Mutational series of a minibinder against a Streptomyces LysR family regulator

The target was a LysR family transcriptional regulator from Streptomyces.

Target sequence: MTLTFTTLGPEGSCHENAVRNYLAFQGIGDDAKIDLTIDLHEGLERVRRSESDYLVQCSAHPEVHLLTERYFEEVHVVDTFIHPTKELVLLSRADVERPRSIGLVPATAGYVDVSQWEEVVPVASKPVVGAGLLAGAYESGLTHLEYLEKSDGALRLDRYIGAVTTTWVVYGRRPRFSGDVIGTKCRAYLLGEDV

Starting binder sequence: SNRKLTALEAFQLLQEAAKYVDAGDQDAFIDAMLDFFAAGGDTLDDVLDSLKDFFDTLPDGGELFDKAADSVTDLFNEFN

Backbone model:
């Protein structure tokens, strides 16, 4: 039986990366496949209709509470886990000393002062930001660090922003909560006794 | 038409077409975007030809191409 885990695409997304590592952590990588969507609300519908088994989304997504609430009697939070996002960086074309345009996913605009650029180009995903940089569509981009290596010297690193440690919510049709807290025990950490 | 697109304009047209590509095919589409720029494509016809080639690799590609081409052409007309 192959389980389907739906999450936000495209391939190479932070969501796909987190889900792949979660499946490995759970020891079910061989028993599951990842289903990518560009619309998390449609992904939630796939789970509700039994077309997918689980939906996974980042807690930092602006609409996370809407997904949790929409079908709460039919689709439940069944797990949560801690995993960083992919490393975010500001890359620029190496042959441009003063970049005048920046491609970015709008949700990431807060990591830079966008007034430093004459033009801001909204882009659908960080992998596409990387592609646009390599294509020369704009001169700077907020994307994943891996695009620096993939660029073979065409891009330079202007700023390392980092990976954000965040939580990820797993939704499923079968309720898991039955009156007791479900979570990772970390008493020593909380009390400062693991230093 | 035959007018030359800037790299940004071509990128915006290709990104518009990406809306008709399933998430599981997006990586292949990104590769097709990079191939377009490597080949020196710079007209609407070049974009549409590359889109046709890509969508022909998909099971329901003809219908998806028609929708993508219409949307891309509409966006191109907004540039003018």
């Amino acid at each position: 039986m192959t389980l389907t885990f739906t999450t936000l695409g495209p391939e190479g997304s932070c969501h796909e990366n987190a889900v792949r590592n979660y499946l490995a952590f759970q020891g079910i990588g061989d028993d599951a496949k990842i289903d990518l969507t560009i619309d998390l609300h449609e992904g939630l519908e796939r789970v509700r209709r039994s077309e997918s088994d689980y939906l996974v989304q980042c807690s930092a997504h602006p609409e996370v509470h809407l997904l949790t609430e929409r079908y709460f009697e039919e689709v439940h939070v069944v797990d949560t886990f801690i995993h960083p996002t992919k490393e975010l960086v500001l890359l620029s074309r190496a042959d441009v000393e003063r970049p005048r345009s920046i491609g970015l996913v709008p949700a990431t605009a807060g990591y830079v002062d966008v007034s430093q650029w004459e033009e801001v180009v909204p882009v659908a995903s960080k992998p596409v930001v990387g592609a646009g940089l390599l294509a020369g569509a704009y001169e700077s981009g907020l994307t994943h660090l891996e695009y620096l290596e993939k660029s073979d010297g065409a891009l330079r690193l202007d700023r390392y922003i980092g990976a954000v440690t965040t939580t990820w919510v797993v939704y499923g049709r079968r309720p898991r909560f039955s009156g007791d807290v479900i979570g990772t025990k970390c008493r020593a950490y909380l009390l400062g006794e693991d230093v | 038409s035959n007018r030359k697109l800037t790299a940004l304009e071509a990128f915006q047209l290709l990104q518009e077409a990406a809306k008709y590509v399933d998430a599981g095919d997006q990586d292949a589409f990104i590769d097709a975007m990079l191939d377009f720029f490597a080949a020196g494509g710079d007209t609407l016809d070049d974009v549409l030809d590359s889109l046709k080639d890509f969508f022909d690799t998909l099971p329901d590609g003809g219908e998806l191409f028609d929708k993508a081409a219409d949307s891309v052409t509409d966006l191109f007309n907004e540039f003018n």

All structures and binding outcomes described here were predicted in silico, and none was measured.

In step 1, Q26R was predicted to be strongly damaging relative to the starting design, which served as the first reference. Gln26, on the binder's second helix, had rested against target Pro10, whereas the arginine met target Ile38. The longer, charged side chain may have suited these nonpolar loop residues poorly, and it was not kept.

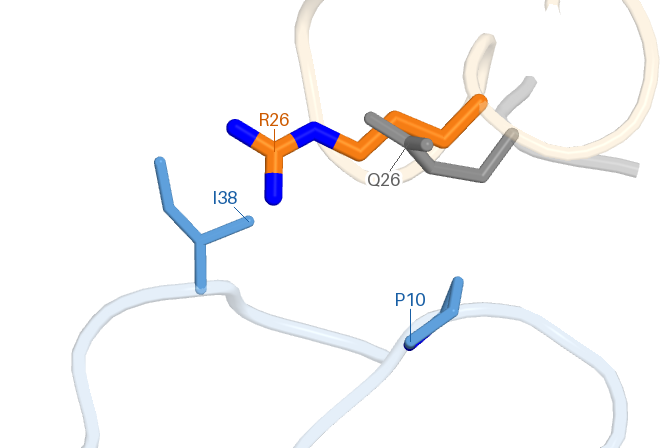
Q26R beside target Pro10 and Ile38, with the old side chain in gray, the new one in orange and target residues in blue. Throughout, dashed lines are the polar contacts of just the one model drawn; the text goes by what most predictions agree on, which may be fewer bonds.

Step 2, G24H, left computed binding essentially unchanged. Gly24, also on the second helix, had grazed target Glu11 and Leu36, and the histidine only brushed Leu36. The site apparently had room for a side chain, but the ring added no substantial interaction, and the reference stood.

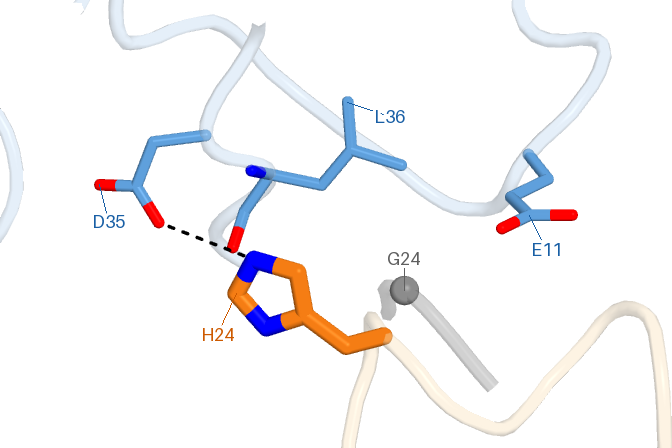
G24H with target Glu11, Asp35 and Leu36.

Step 3 combined L8V, Q15L and I30V, and predicted affinity decreased sharply. On the binder's first helix, Leu8 had contacted target Val121 and Ala137, and Gln15 had hydrogen-bonded to the backbone of target Ala124. Binder Ile30 had covered target Pro127 and Val128. The variant could not be placed reliably and was dropped. Valine has a shorter reach and leucine lacks a hydrogen-bonding side chain, so any of the mutations could have contributed.

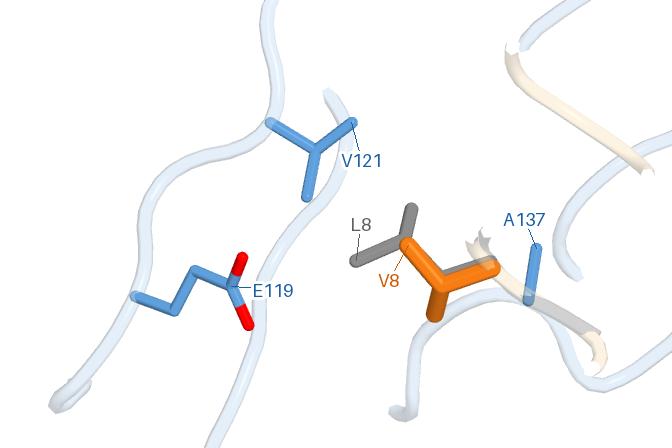
L8V, overlaid on the reference pose, with target Glu119, Val121 and Ala137.

In step 4, A7K was predicted to be advantageous. Ala7, on the first helix, had scarcely reached target Ala135, Gly136 and Ala137, where a helix gives way to a loop. The lysine lay against Gly136, suggesting that its length bridged a gap that a methyl group could not. This variant became the reference.

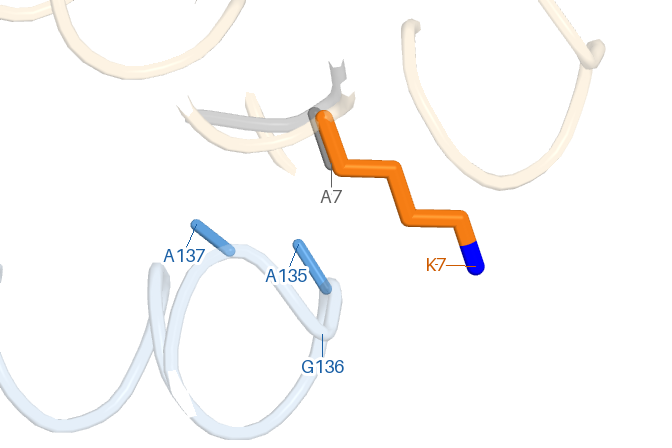
A7K with target Ala135, Gly136 and Ala137.

Step 5 introduced F11D, D27N and F37S, which were strongly disfavored by the calculation. Binder Phe11 had occupied a largely nonpolar patch formed by target Val123, Val128, Gly132, Ala137 and Tyr138. Binder Phe37 had contacted target Ala135, and Asp27 had sat near the like charge of target Glu11. No dependable binding mode emerged, and the set was discarded. Exchanging two aromatic rings for small polar groups probably outweighed any relief of repulsion.

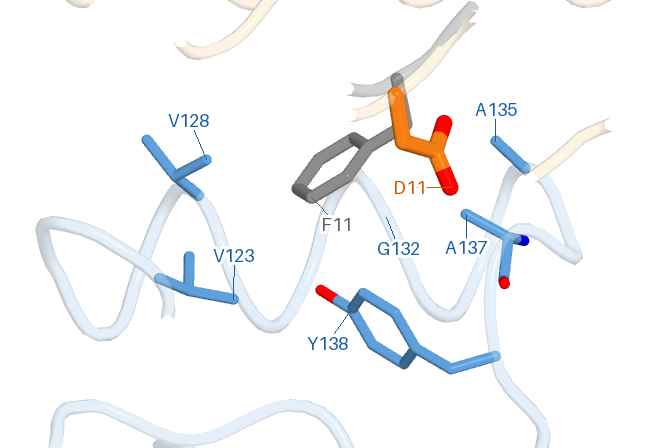
F11D, overlaid on the reference pose, with target Val123, Val128, Gly132 and Tyr138.

With F11I alone in step 6, computed binding went down steeply. The isoleucine retained only target Gly132 from the patch, and binder Gln15 lost its contact with target Val123. Binder Lys7 gained contacts with target Ala135 and Ala137, including a hydrogen bond to the Ala135 backbone, but these did not compensate. A broad ring seemed necessary to span the patch, and Phe11 was retained.

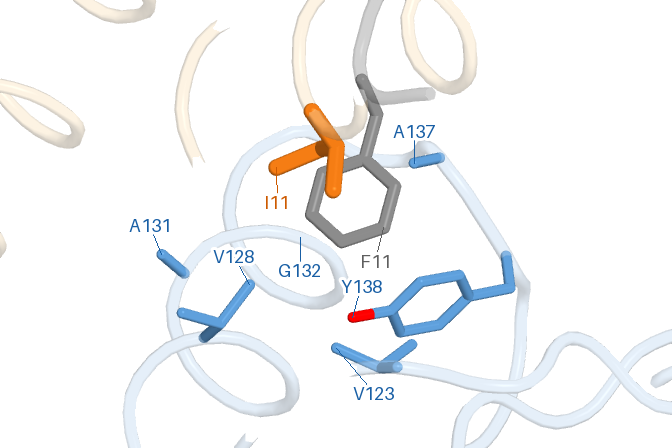
F11I with target Val123, Val128, Gly132, Ala137 and Tyr138.

Step 7, A32F, was predicted to be tolerated, with no clear gain or loss. Neither side chain at this second-helix position made lasting contact with the target, which probably explained why the added bulk mattered little. The reference kept alanine.

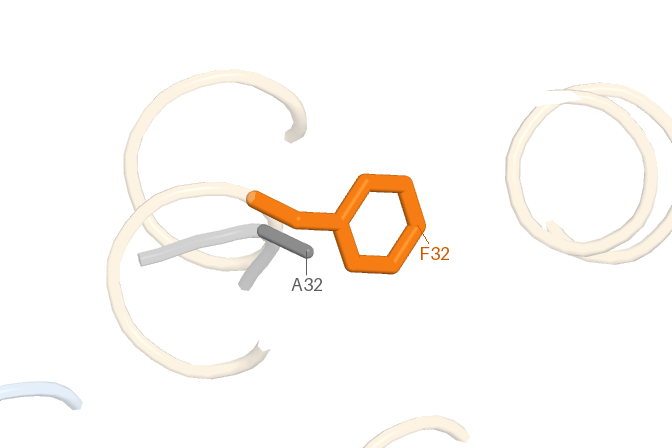
A32F, with no target residue near enough to be drawn.

In step 8, K7R, F11H and D22E were predicted to destabilize the complex greatly. Binder Lys7 had contacted target Gly136 and Phe11 had filled the nonpolar patch, while Asp22, in a binder loop, had no persistent partner. The variant's position on the target was uncertain, and it was set aside. The smaller, more polar histidine ring was a plausible cause, although its effect was not isolated.

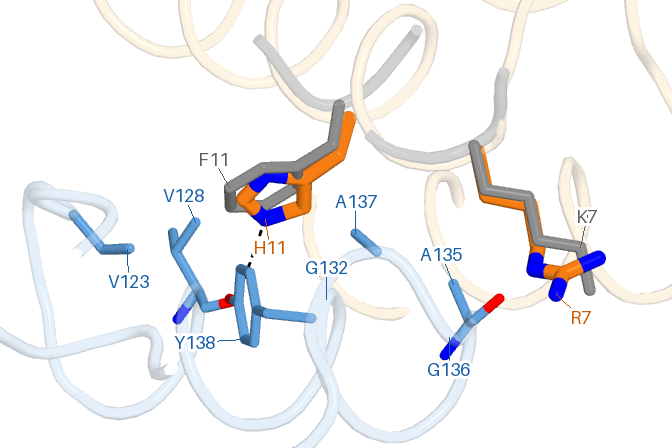
F11H and K7R with target Val123, Val128, Gly136 and Tyr138.

Predicted affinity also fell markedly in step 9, with L8A, F11V and D22E. No reliable complex was obtained, and the reference was unchanged. Two first-helix side chains were shortened together, which presumably weakened the contact of binder Leu8 with target Val121 and uncovered much of the patch beneath binder Phe11.

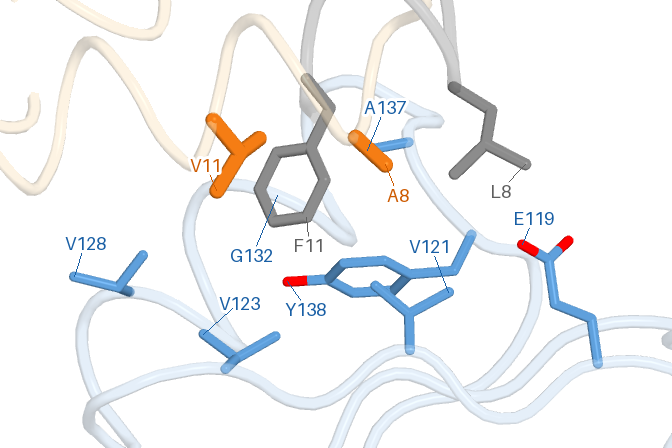
F11V and L8A with target Val121, Val123, Val128 and Tyr138.

Step 10 paired G24N with D27R, and computed binding went up. Unlike the glycine, binder Asn24 hydrogen-bonded to target Asp35 and to the backbone of Leu36, and it also lay against that strand leucine. Binder Arg27 stayed in contact with target Glu11, formed a backbone hydrogen bond with it, and replaced a like charge with an opposite one. Either mutation or both could have produced the gain, and both entered the reference.

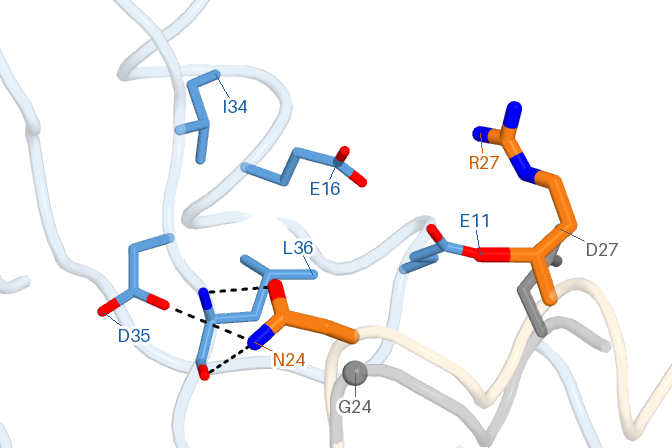
D27R and G24N with target Glu11, Asp35 and Leu36.

In step 11, L8R, A23K and F37L were predicted to be severely damaging. Binder Leu8 had contacted target Val121, Ala23 had sat against target Leu36 and Thr37, and Phe37 had met target Ala135. The variant found no well-defined placement and was not kept. Long, charged side chains may have been hard to accommodate at positions 8 and 23, although losing the ring at position 37 could also have mattered.

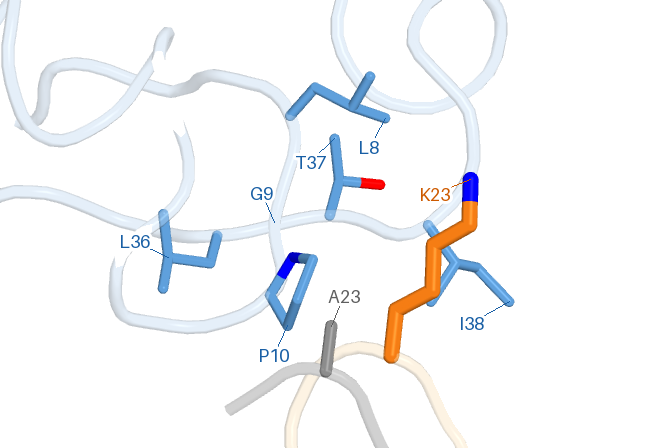
A23K with target Pro10, Leu36, Thr37 and Ile38.

Step 12, comprising R27G, F29A and E78K, was favored by the calculation. Binder Gly27 only skimmed target Glu11 and lacked the hydrogen bond seen with arginine. Position 29, on the second helix, and position 78, on the fourth, had no consistent target contact before or after. The contacts did not explain the gain, though they suggested that arginine was dispensable. All three mutations were carried into the reference.

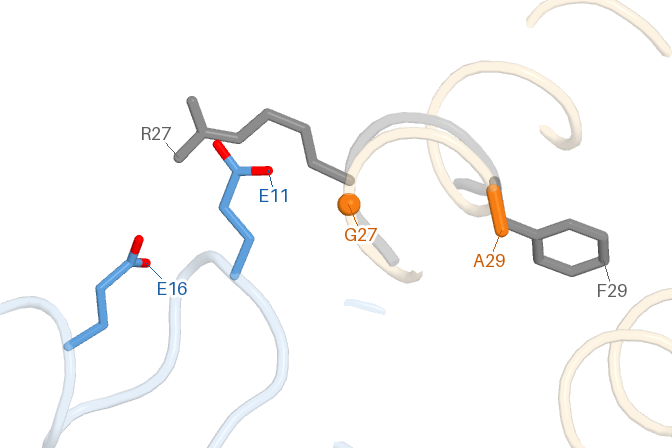
R27G and F29A with target Glu11 and Glu16.

Computed binding dropped substantially in step 13, with K7I, A23V and F37M. Binder Ile7 added a contact with target Ala137, and Val23 reached target Gly9, Pro10 and Ile38 as well as Leu36 and Thr37. However, binder Met37 lost the phenylalanine's contact with target Ala135, and Ile30 parted from target Pro127. The branched valine may have wedged the second helix away, or methionine may have been a poor substitute for the ring. The set was rejected.

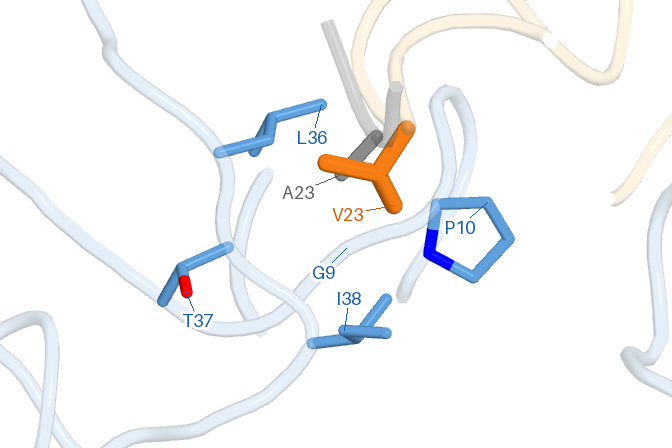
A23V with target Gly9, Pro10, Leu36, Thr37 and Ile38.

In step 14, L14F and A29F left predicted affinity about the same. Neither binder position engaged the target steadily with the old or the new side chain. Binder Ile30 again lost target Pro127, suggesting that this loss alone had not caused the decline in step 13. Neither mutation was adopted.

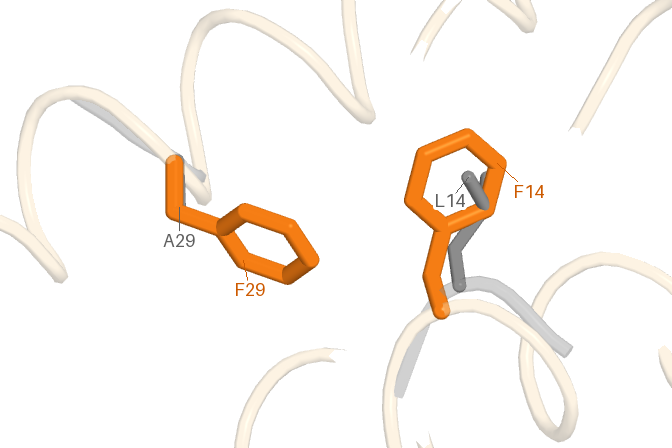
L14F and A29F, with no target residue close enough to be shown.

Step 15 brought together K7W, F11S and N24D and was heavily disfavored by the calculation. The variant had no trustworthy bound arrangement, so causes could only be inferred. Serine was unlikely to cover the patch held by binder Phe11, aspartate would put a negative charge where Asn24 had bonded to target Asp35, and tryptophan would add bulk near target Gly136. The reference was retained.

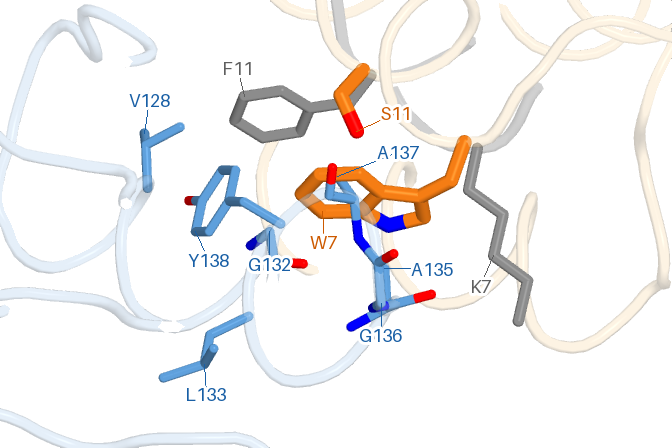
K7W and F11S, overlaid on the reference pose, with target Val128, Gly132, Gly136 and Tyr138.

In step 16, F11V and Q26I were predicted to destabilize the complex strongly. Binder Val11 made only glancing contact with target Val128, Gly132 and Ala137, while Ile26 kept target Pro10 and added Glu11. Binder Gln15 lost target Val123 and a hydrogen bond to the Pro122 backbone, and Asn24 lost its bond to target Asp35. New hydrogen bonds from binder Lys7 and Ala23 to the target backbone did not compensate. The resemblance to step 6 pointed to the missing ring, and the variant was discarded.

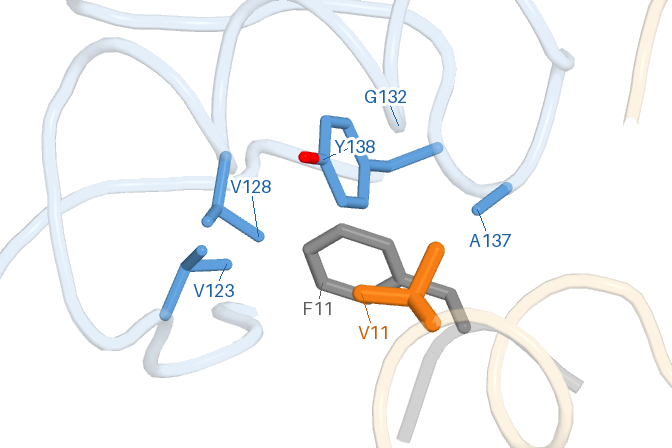
F11V with target Val123, Val128, Gly132, Ala137 and Tyr138.

The best design overall was the reference from step 12. It differed from the start by A7K, G24N, D27G, F29A and E78K, its computed binding was far stronger, and its interface was predicted with confidence.

Final binder sequence: SNRKLTKLEAFQLLQEAAKYVDANDQGAAIDAMLDFFAAGGDTLDDVLDSLKDFFDTLPDGGELFDKAADSVTDLFNKFN

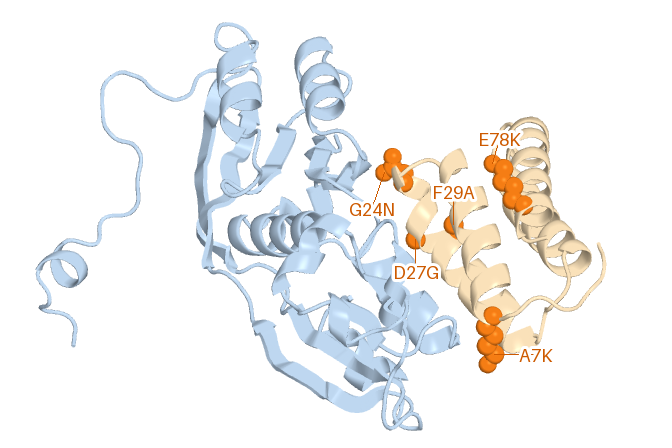
The final complex, with the target in pale blue, the binder in pale orange and side chains differing from the start as orange spheres.

For this target, the predictions most clearly favored phenylalanine at binder position 11, spanning target Val123, Val128, Gly132, Ala137 and Tyr138. Every variant that replaced it fared much worse, although only isoleucine was tested alone. Further nonpolar contacts joined binder Leu8 to target Val121, Ile30 to Pro127 and Val128, Leu34 to Ala131, and Phe37 to Ala135, but their individual contributions were not established.

Around these contacts, the favored binder had lysine at position 7 reaching target Gly136, glutamine at 15 bonding to the backbone of target Pro122 and Ala124, a small alanine at 23, asparagine at 24 bonding to target Asp35 and Leu36, and glutamine at 26 against target Pro10. The predictions argued against arginine at position 26 and, more tentatively because the mutations came in groups, against bulk at 23 and acidic side chains at 24 or 27, near target Asp35 and Glu11. Aromatic rings at binder positions 14, 29 and 32, which did not engage the target, brought no predicted benefit.